# Editing a nanobody against an Fe2+/Zn2+ uptake regulation protein

The binder covers a mostly helical surface on an Fe2+/Zn2+ uptake regulation protein from Thermoanaerobacteraceae. Greasy side chains there lie between acidic and polar ones, with loops at the edges. The binder is a 118-residue nanobody with three binding loops, CDR1 to CDR3, and is numbered sequentially rather than by an antibody scheme.

Target sequence: MRKQEAIKKLKDHNYKLTPQRELILDIMLNQQGYLSVREIYEKVKEVFPQISIDTVYRNLSLLKNINILNETTIGNNIMYVMQKEIHNHTMKCLKCGKIFELNICPLELWINQIKDFEIVDHKIEIVGYCKDCRANKN

Starting nanobody: QVQLQESGGGLVQAGGSLRLSCAASGTISRIFMTGWYRQAPGKERELVAGITSSGLLDYADSVKSRFTISRDNAKNTVYLQMNSLKPEDTAVYYCAALDRETFRWDYWGQGTQVTVSS

Modelled complex:
Amino acid sequence: MRKQEAIKKLKDHNYKLTPQRELILDIMLNQQGYLSVREIYEKVKEVFPQISIDTVYRNLSLLKNINILNETTIGNNIMYVMQKEIHNHTMKCLKCGKIFELNICPLELWINQIKDFEIVDHKIEIVGYCKDCRANKN
Amino acid sequence: QVQLQESGGGLVQAGGSLRLSCAASGTISRIFMTGWYRQAPGKERELVAGITSSGLLDYADSVKSRFTISRDNAKNTVYLQMNSLKPEDTAVYYCAALDRETFRWDYWGQGTQVTVSS
């Protein structure tokens, strides 16, 4: 998700863009992969020393509830990542022809490494064998 | 790669006003937020006011409604207008800038003294 889309979602749900929320958005957009509440808090506290971890958590929960962030568990830790754009890539089974959805956009894994370029579109084709066809390789 | 230079400090009577200026030079695109910190004798530095590169404002409760932060993009200069000054506002005021890649206050000016006499 792009920063301007996230700002629009905040406005559409009648939330203000505060300096703290803008910082959290920029942290999440600039960092690769998932971040824990603690990791995000330490970065935000460097900028706003009086902020509590509870305030940071409340902002992360808000952003998750309006689908700006995605929440998941890795090990025993609750982790956050920017919500991917509303488009799914597909995987095609070469044996049965069934189409499966990929829940992750591969471009989103590299987007922070692409600089000085305006991305308009991309195409990714994934082919292989589904669970059933892999088990019956004949 | 960012240099900050404060000006505008001085001695003022309680109830008076001062305007601080912070001129930025170097790699301005690195700045996410410019802010004013102050440090009174025997106290820790505190963030008084800040302005993000997008123009969002943040104020400490102690100065809200009395201080106004603003920016002149053509001059790469951030201002702190301080009105209704109190003796408690006496401090060294530092301009600081947050680096957008590290998310730390990496750049600091040398400070300017503000003294408010009773």

All structures and binding effects here are computed rather than measured, so they may be mistaken. Each mutant carries one edit to the nanobody and is compared with the parent sequence, meaning the best design up to that point.

## R to I at position 30

Q: R30, in CDR1, makes no lasting contact with the target. Does R to I at position 30 cost us anything in binding?

A: No, it is predicted to gain binding, and I30 enters the parent sequence. Isoleucine also stays clear of the target, so contacts do not explain the gain.

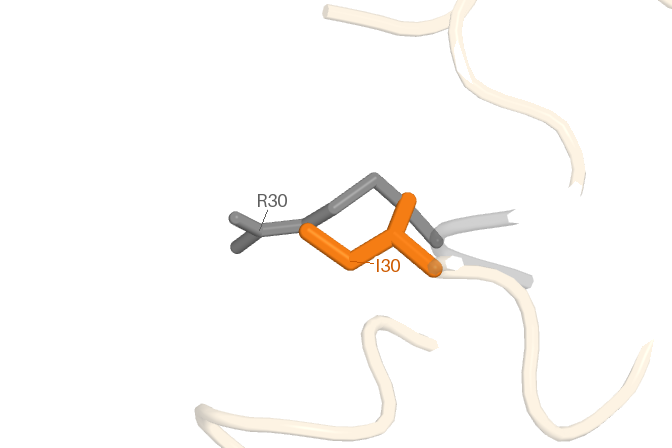
R to I at position 30, with no target residue near enough to draw; close-ups show old side chains in gray, new ones in orange and target residues in blue. In every panel, a dashed line is a polar contact in that particular model; the description keeps to bonds found in a majority of the models.

## S to G at position 54

Q: S54, in CDR2, hydrogen-bonds to the target's E22. Could S to G at position 54 give the binder a tighter hold?

A: No, the predicted hold is far looser. The mutant has no reliable placement on the target. Glycine removes the hydroxyl that can donate to the glutamate, and it may also make the loop floppier.

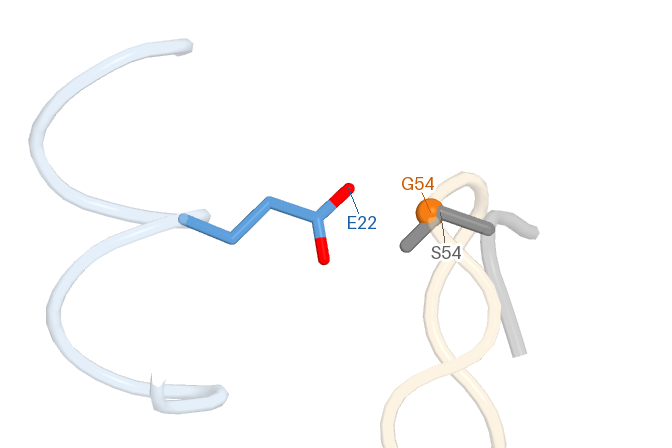
S to G at position 54, with the target's E22.

## R to Q at position 100

Q: R100, in CDR3, lies near the target's K3, another positive charge. Does R to Q at position 100 reduce binding?

A: Yes, it sharply reduces predicted binding, and the binder's position becomes uncertain. Removing a repulsion ought to help, so that contact does not account for the result.

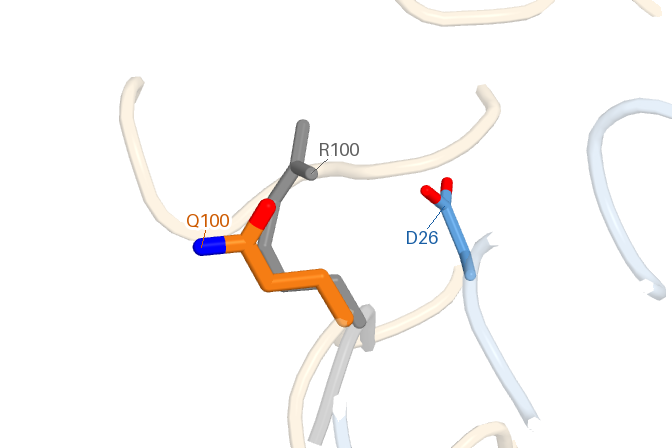
R to Q at position 100, with the target's D26.

## S to T at position 54

Q: The binder's S54 offers its hydroxyl to the target's E22. Should S to T at position 54 go into the affinity-maturation round?

A: No; it seems to undermine predicted binding, though less than glycine does. No dependable pose emerges. Threonine keeps a hydroxyl, but its extra methyl may crowd the site or turn that hydroxyl away.

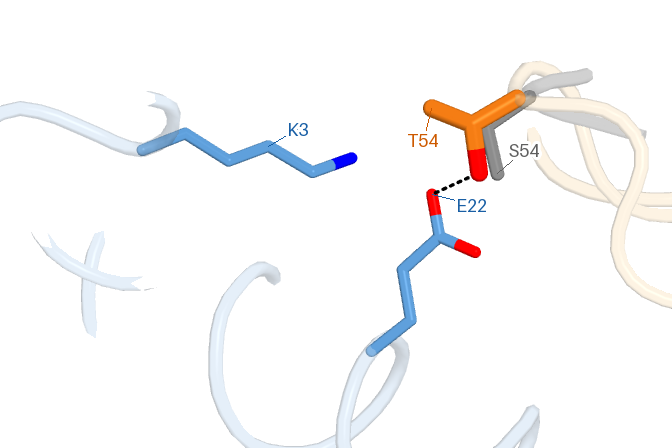
S to T at position 54, with the target's K3 and E22.

## F to M at position 103

Q: F103, in CDR3, rests against the target's L23, D26, I27 and N30. Does F to M at position 103 cost us anything in binding?

A: Yes, much of the predicted binding is lost, along with any well-defined pose. Methionine is greasy but flexible, and probably cannot cover this helix face as a flat, rigid ring does.

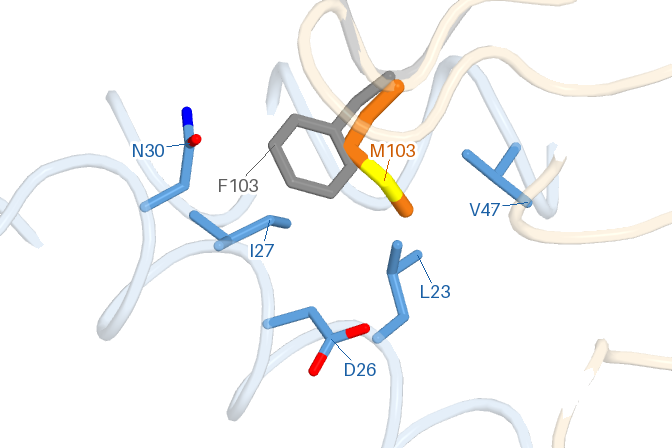
F to M at position 103, laid onto the parent's pose, with the target's L23, D26, I27, N30 and V47.

## D to H at position 58

Q: D58, in CDR2, starts out touching the target's P19 and Q20, but in the current parent sequence it leans on F48. Could D to H at position 58 give the binder a tighter hold?

A: Yes, a tighter hold is predicted, and H58 joins I30 in the parent sequence. Histidine also lies against F48. A largely neutral ring is plausibly a better neighbor for phenylalanine than a carboxylate, which prefers water.

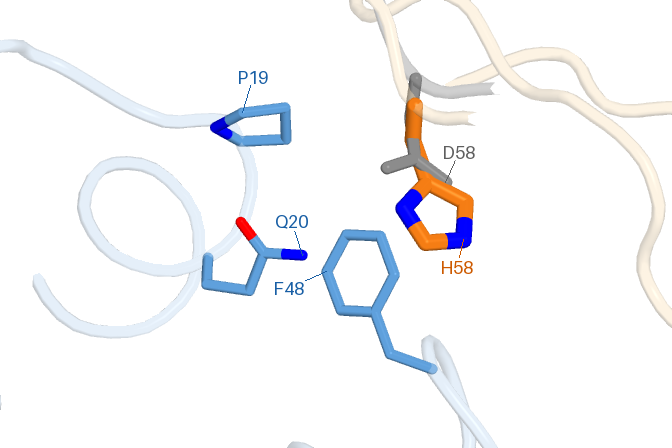
D to H at position 58, with the target's P19, Q20 and F48.

## F to S at position 103

Q: The ring of the binder's F103 spans the target's L23, D26, I27 and N30. Does F to S at position 103 reduce binding?

A: Yes, predicted binding falls steeply, and the mutant cannot be placed with confidence. Small, polar serine likely leaves the greasy L23 and I27 uncovered.

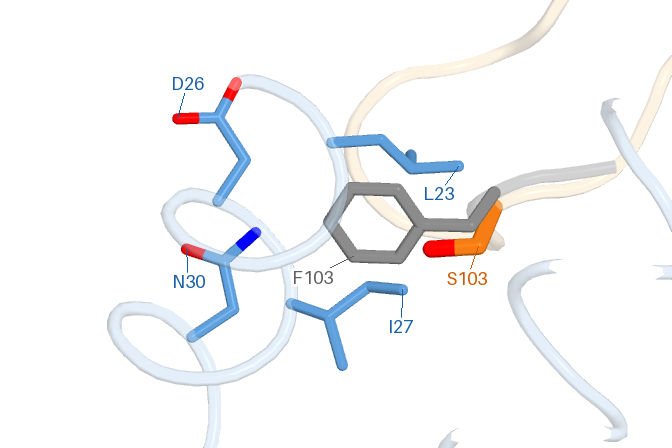
F to S at position 103, laid onto the parent's pose, with the target's L23, D26, I27 and N30.

## L to Y at position 56

Q: L56, in CDR2, nestles against the target's L17, T18, P19 and E22. Should L to Y at position 56 go into the affinity-maturation round?

A: No; it seems to undermine predicted binding severely. The binder adopts a different pose, with Y56 against the target's Y57, R58 and S61. The ring may be too large for the niche that leucine fills.

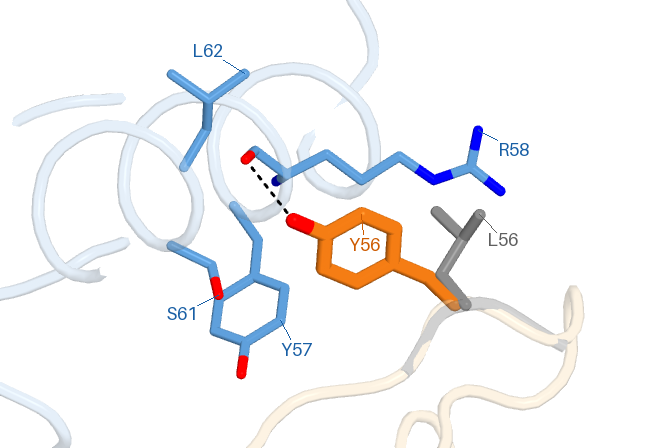
L to Y at position 56, with the old binder laid onto the new pose and the target's Y57, R58, S61 and L62.

## S to K at position 54

Q: The binder's S54 is hydrogen-bonded to the target's acidic E22. Does S to K at position 54 cost us anything in binding?

A: Yes, the predicted loss is large. K54 lies against the target's I7 and E22 without the hydrogen bond, and the binder's W105 loses its bond to the target's E46 backbone. Despite its complementary charge, the long side chain may push the binder out of register.

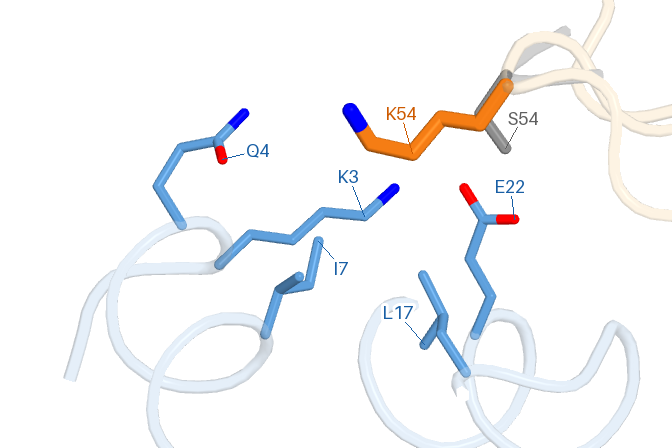
S to K at position 54, with the target's K3, Q4, I7, L17 and E22.

## R to Y at position 104

Q: R104, in CDR3, lies against the target's E46. Could R to Y at position 104 give the binder a tighter hold?

A: No, the modelled hold is much looser, with no trustworthy pose. Tyrosine gives up a positive charge beside the glutamate, and its stiff ring may fit this spot poorly.

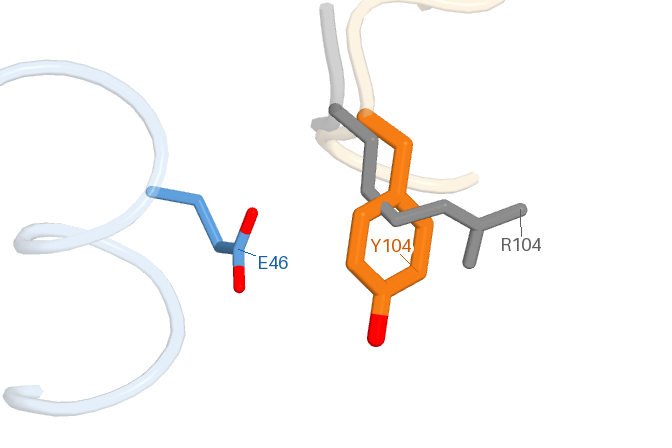
R to Y at position 104, with the target's E46.

## F to L at position 103

Q: The binder's F103 covers the target's L23, D26, I27 and N30. Does F to L at position 103 reduce binding?

A: Yes, a large reduction is predicted, and the pose is left unresolved. As with methionine, greasiness alone appears insufficient. Leucine probably lacks the reach and flat face of phenylalanine.

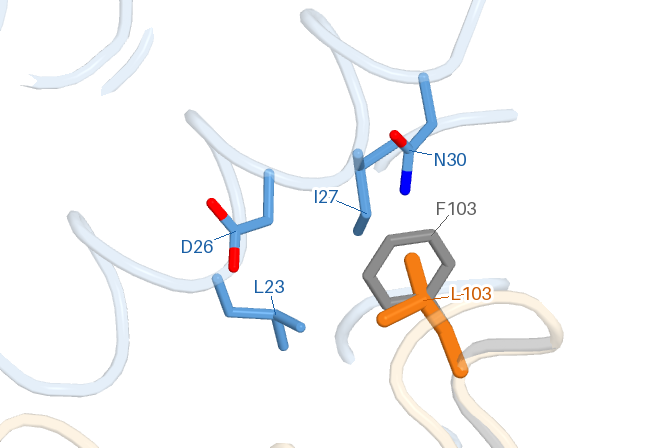
F to L at position 103, laid onto the parent's pose, with the target's L23, D26, I27 and N30.

## L to V at position 98

Q: L98, in CDR3, touches the target's V47. Should L to V at position 98 go into the affinity-maturation round?

A: Yes; it seems to boost predicted binding greatly, and V98 joins I30 and H58 in the parent sequence. Valine touches the same V47, so no new partner explains the gain. Being shorter, it may let the surrounding loop settle closer while keeping the greasy contact.

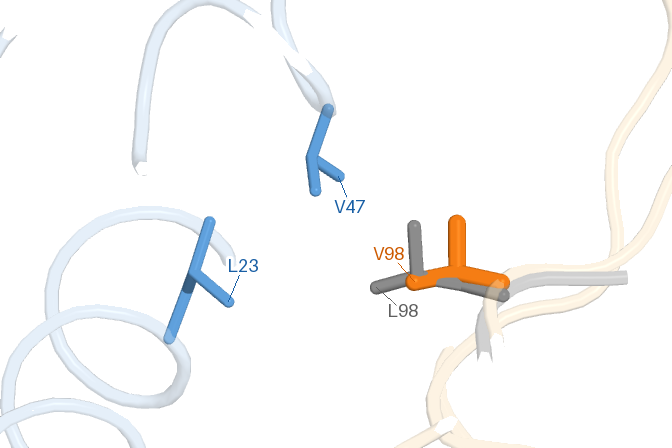
L to V at position 98, with the target's L23 and V47.

## T to Y at position 52

Q: T52, in CDR2, sits against the target's P19 and hydrogen-bonds to E22. Does T to Y at position 52 cost us anything in binding?

A: Yes, the computed loss is heavy, and no convincing pose remains. Tyrosine carries its hydroxyl much farther out, so it probably overshoots E22 while its ring crowds P19.

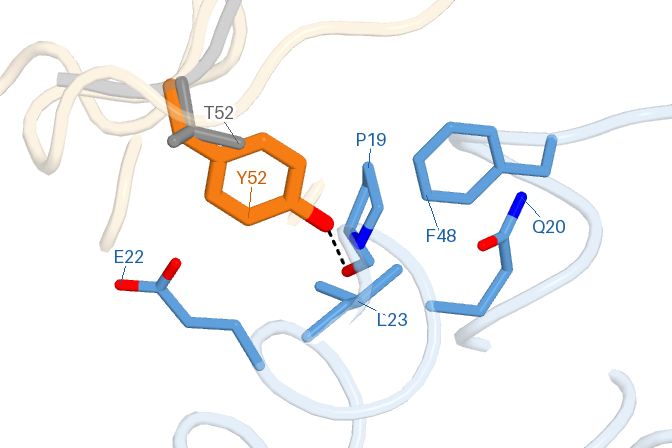
T to Y at position 52, with the target's P19, Q20, E22, L23 and F48.

## R to S at position 100

Q: In the current parent sequence, R100 has no persistent target contact. Could R to S at position 100 give the binder a tighter hold?

A: No, a far looser hold is expected. Serine has no steady partner either, so contacts offer no explanation. Since glutamine also fares badly, arginine may support the shape of CDR3 or supply useful charge at a distance.

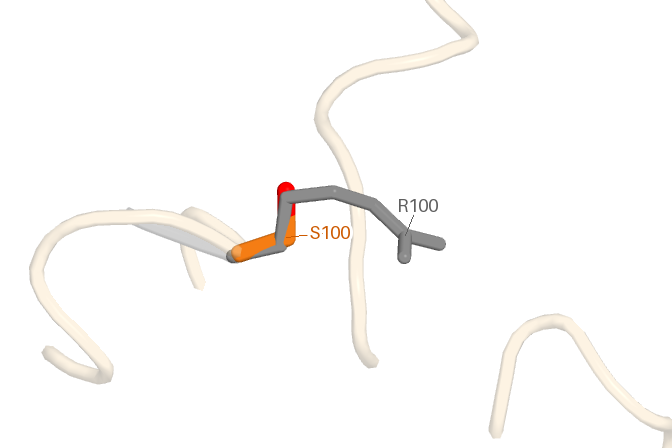
R to S at position 100, with no target residue near enough to draw.

## L to W at position 56

Q: The binder's L56 fits among the target's L17, T18, P19 and E22. Does L to W at position 56 reduce binding?

A: Yes, it greatly reduces predicted binding, and the mutant finds no clear placement. Tryptophan is bulkier still than tyrosine, which supports the idea that space here is limited.

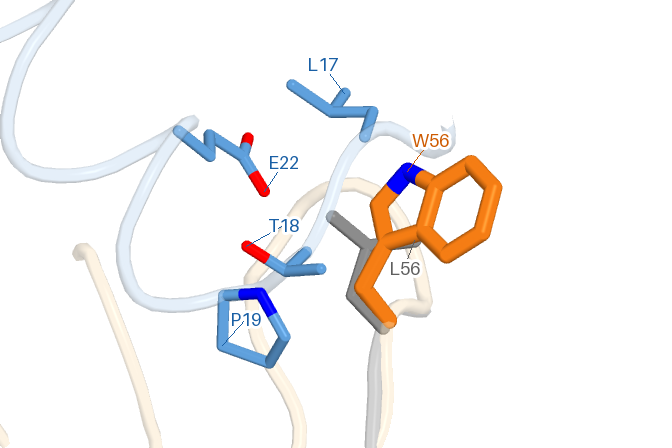
L to W at position 56, with the target's L17, T18, P19 and E22.

## L to F at position 56

Q: The binder's L56 meets the target's loop at L17 and T18 and its helix at P19 and E22. Should L to F at position 56 go into the affinity-maturation round?

A: No; it seems to undermine predicted binding badly. The pose changes, and F56 lands on the target's Y57, R58 and S61, just as tyrosine does. Phenylalanine has no hydroxyl, so the ring itself is the likely problem.

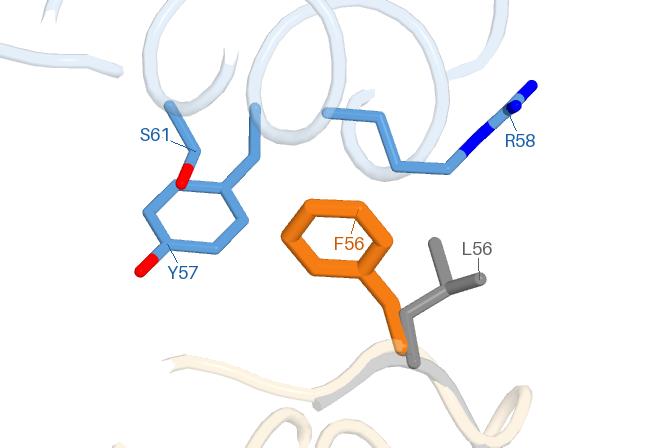
L to F at position 56, with the old binder laid onto the new pose and the target's Y57, R58 and S61.

## F to R at position 103

Q: The binder's F103 lies across the target's L23, D26, I27 and N30. Does F to R at position 103 cost us anything in binding?

A: Yes, predicted binding is lost, though the drop is smaller than for methionine, serine or leucine against their parents. R103 still touches L23, I27 and N30, and hydrogen-bonds to the backbone of D26. Its long stem and flat tip may partly imitate the ring.

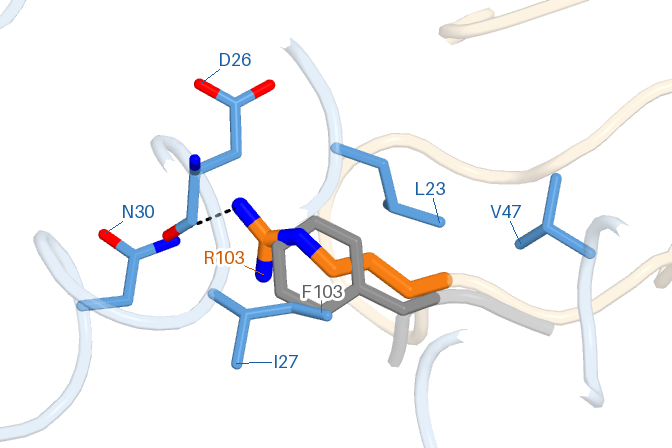
F to R at position 103, with the target's L23, D26, I27, N30 and V47.

## S to F at position 29

Q: S29, in CDR1, has no regular partner on the target. Could S to F at position 29 give the binder a tighter hold?

A: No, the predicted hold is much looser. F29 gains no stable contact, so the cause is unclear. The bulky ring might disturb CDR1.

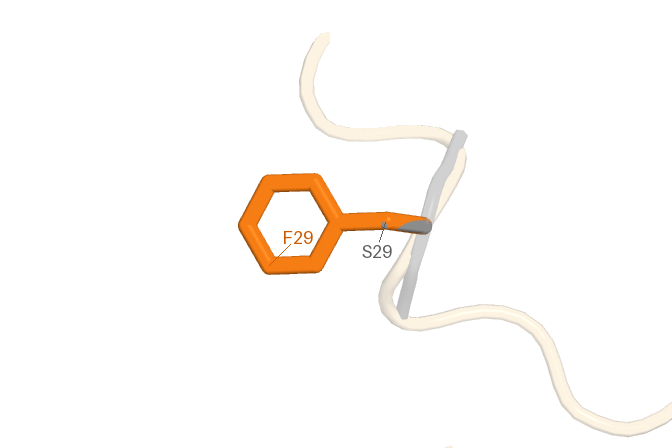
S to F at position 29, with no target residue near enough to draw.

## The resulting design

The best design carries R to I at position 30, D to H at position 58 and L to V at position 98. It is predicted to bind far better than the start, with a confidently modelled interface.

Final nanobody: QVQLQESGGGLVQAGGSLRLSCAASGTISIIFMTGWYRQAPGKERELVAGITSSGLLHYADSVKSRFTISRDNAKNTVYLQMNSLKPEDTAVYYCAAVDRETFRWDYWGQGTQVTVSS

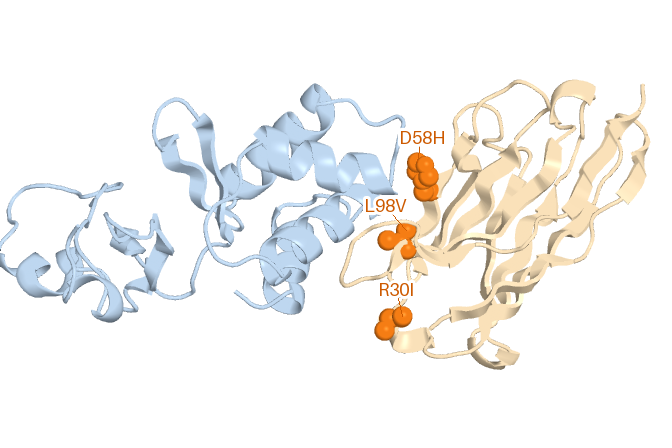
The final complex, with the target in pale blue, the binder in pale orange and the side chains that differ from the start as orange spheres.

## What this target wants from a binder

In CDR2, the predictions favor small hydroxyl side chains, T52 and S54, bonding to the target's E22, and a compact, greasy L56 beside the target's L17 to P19. They also favor histidine at 58, which in the final model touches the target's P19 and F48 and hydrogen-bonds to Q20.

In CDR3, they favor the flat ring of F103 over the target's L23, D26, I27 and N30, and a short valine at 98 against V47. The binder's W105 also touches V47 and bonds to the backbone of E46 and V47. F32, M33 and framework L47 complete the binder's side, meeting the target's E22 and L23, F48, and P49 respectively. These four positions are untested.

The predictions argue against aromatic rings at binder positions 29, 52, 56 and 104, against glycine, threonine or lysine at 54, and against giving up F103. They favor I30 and R100 even though neither has a steady partner in the final model, so a residue without target contacts is not necessarily free to change.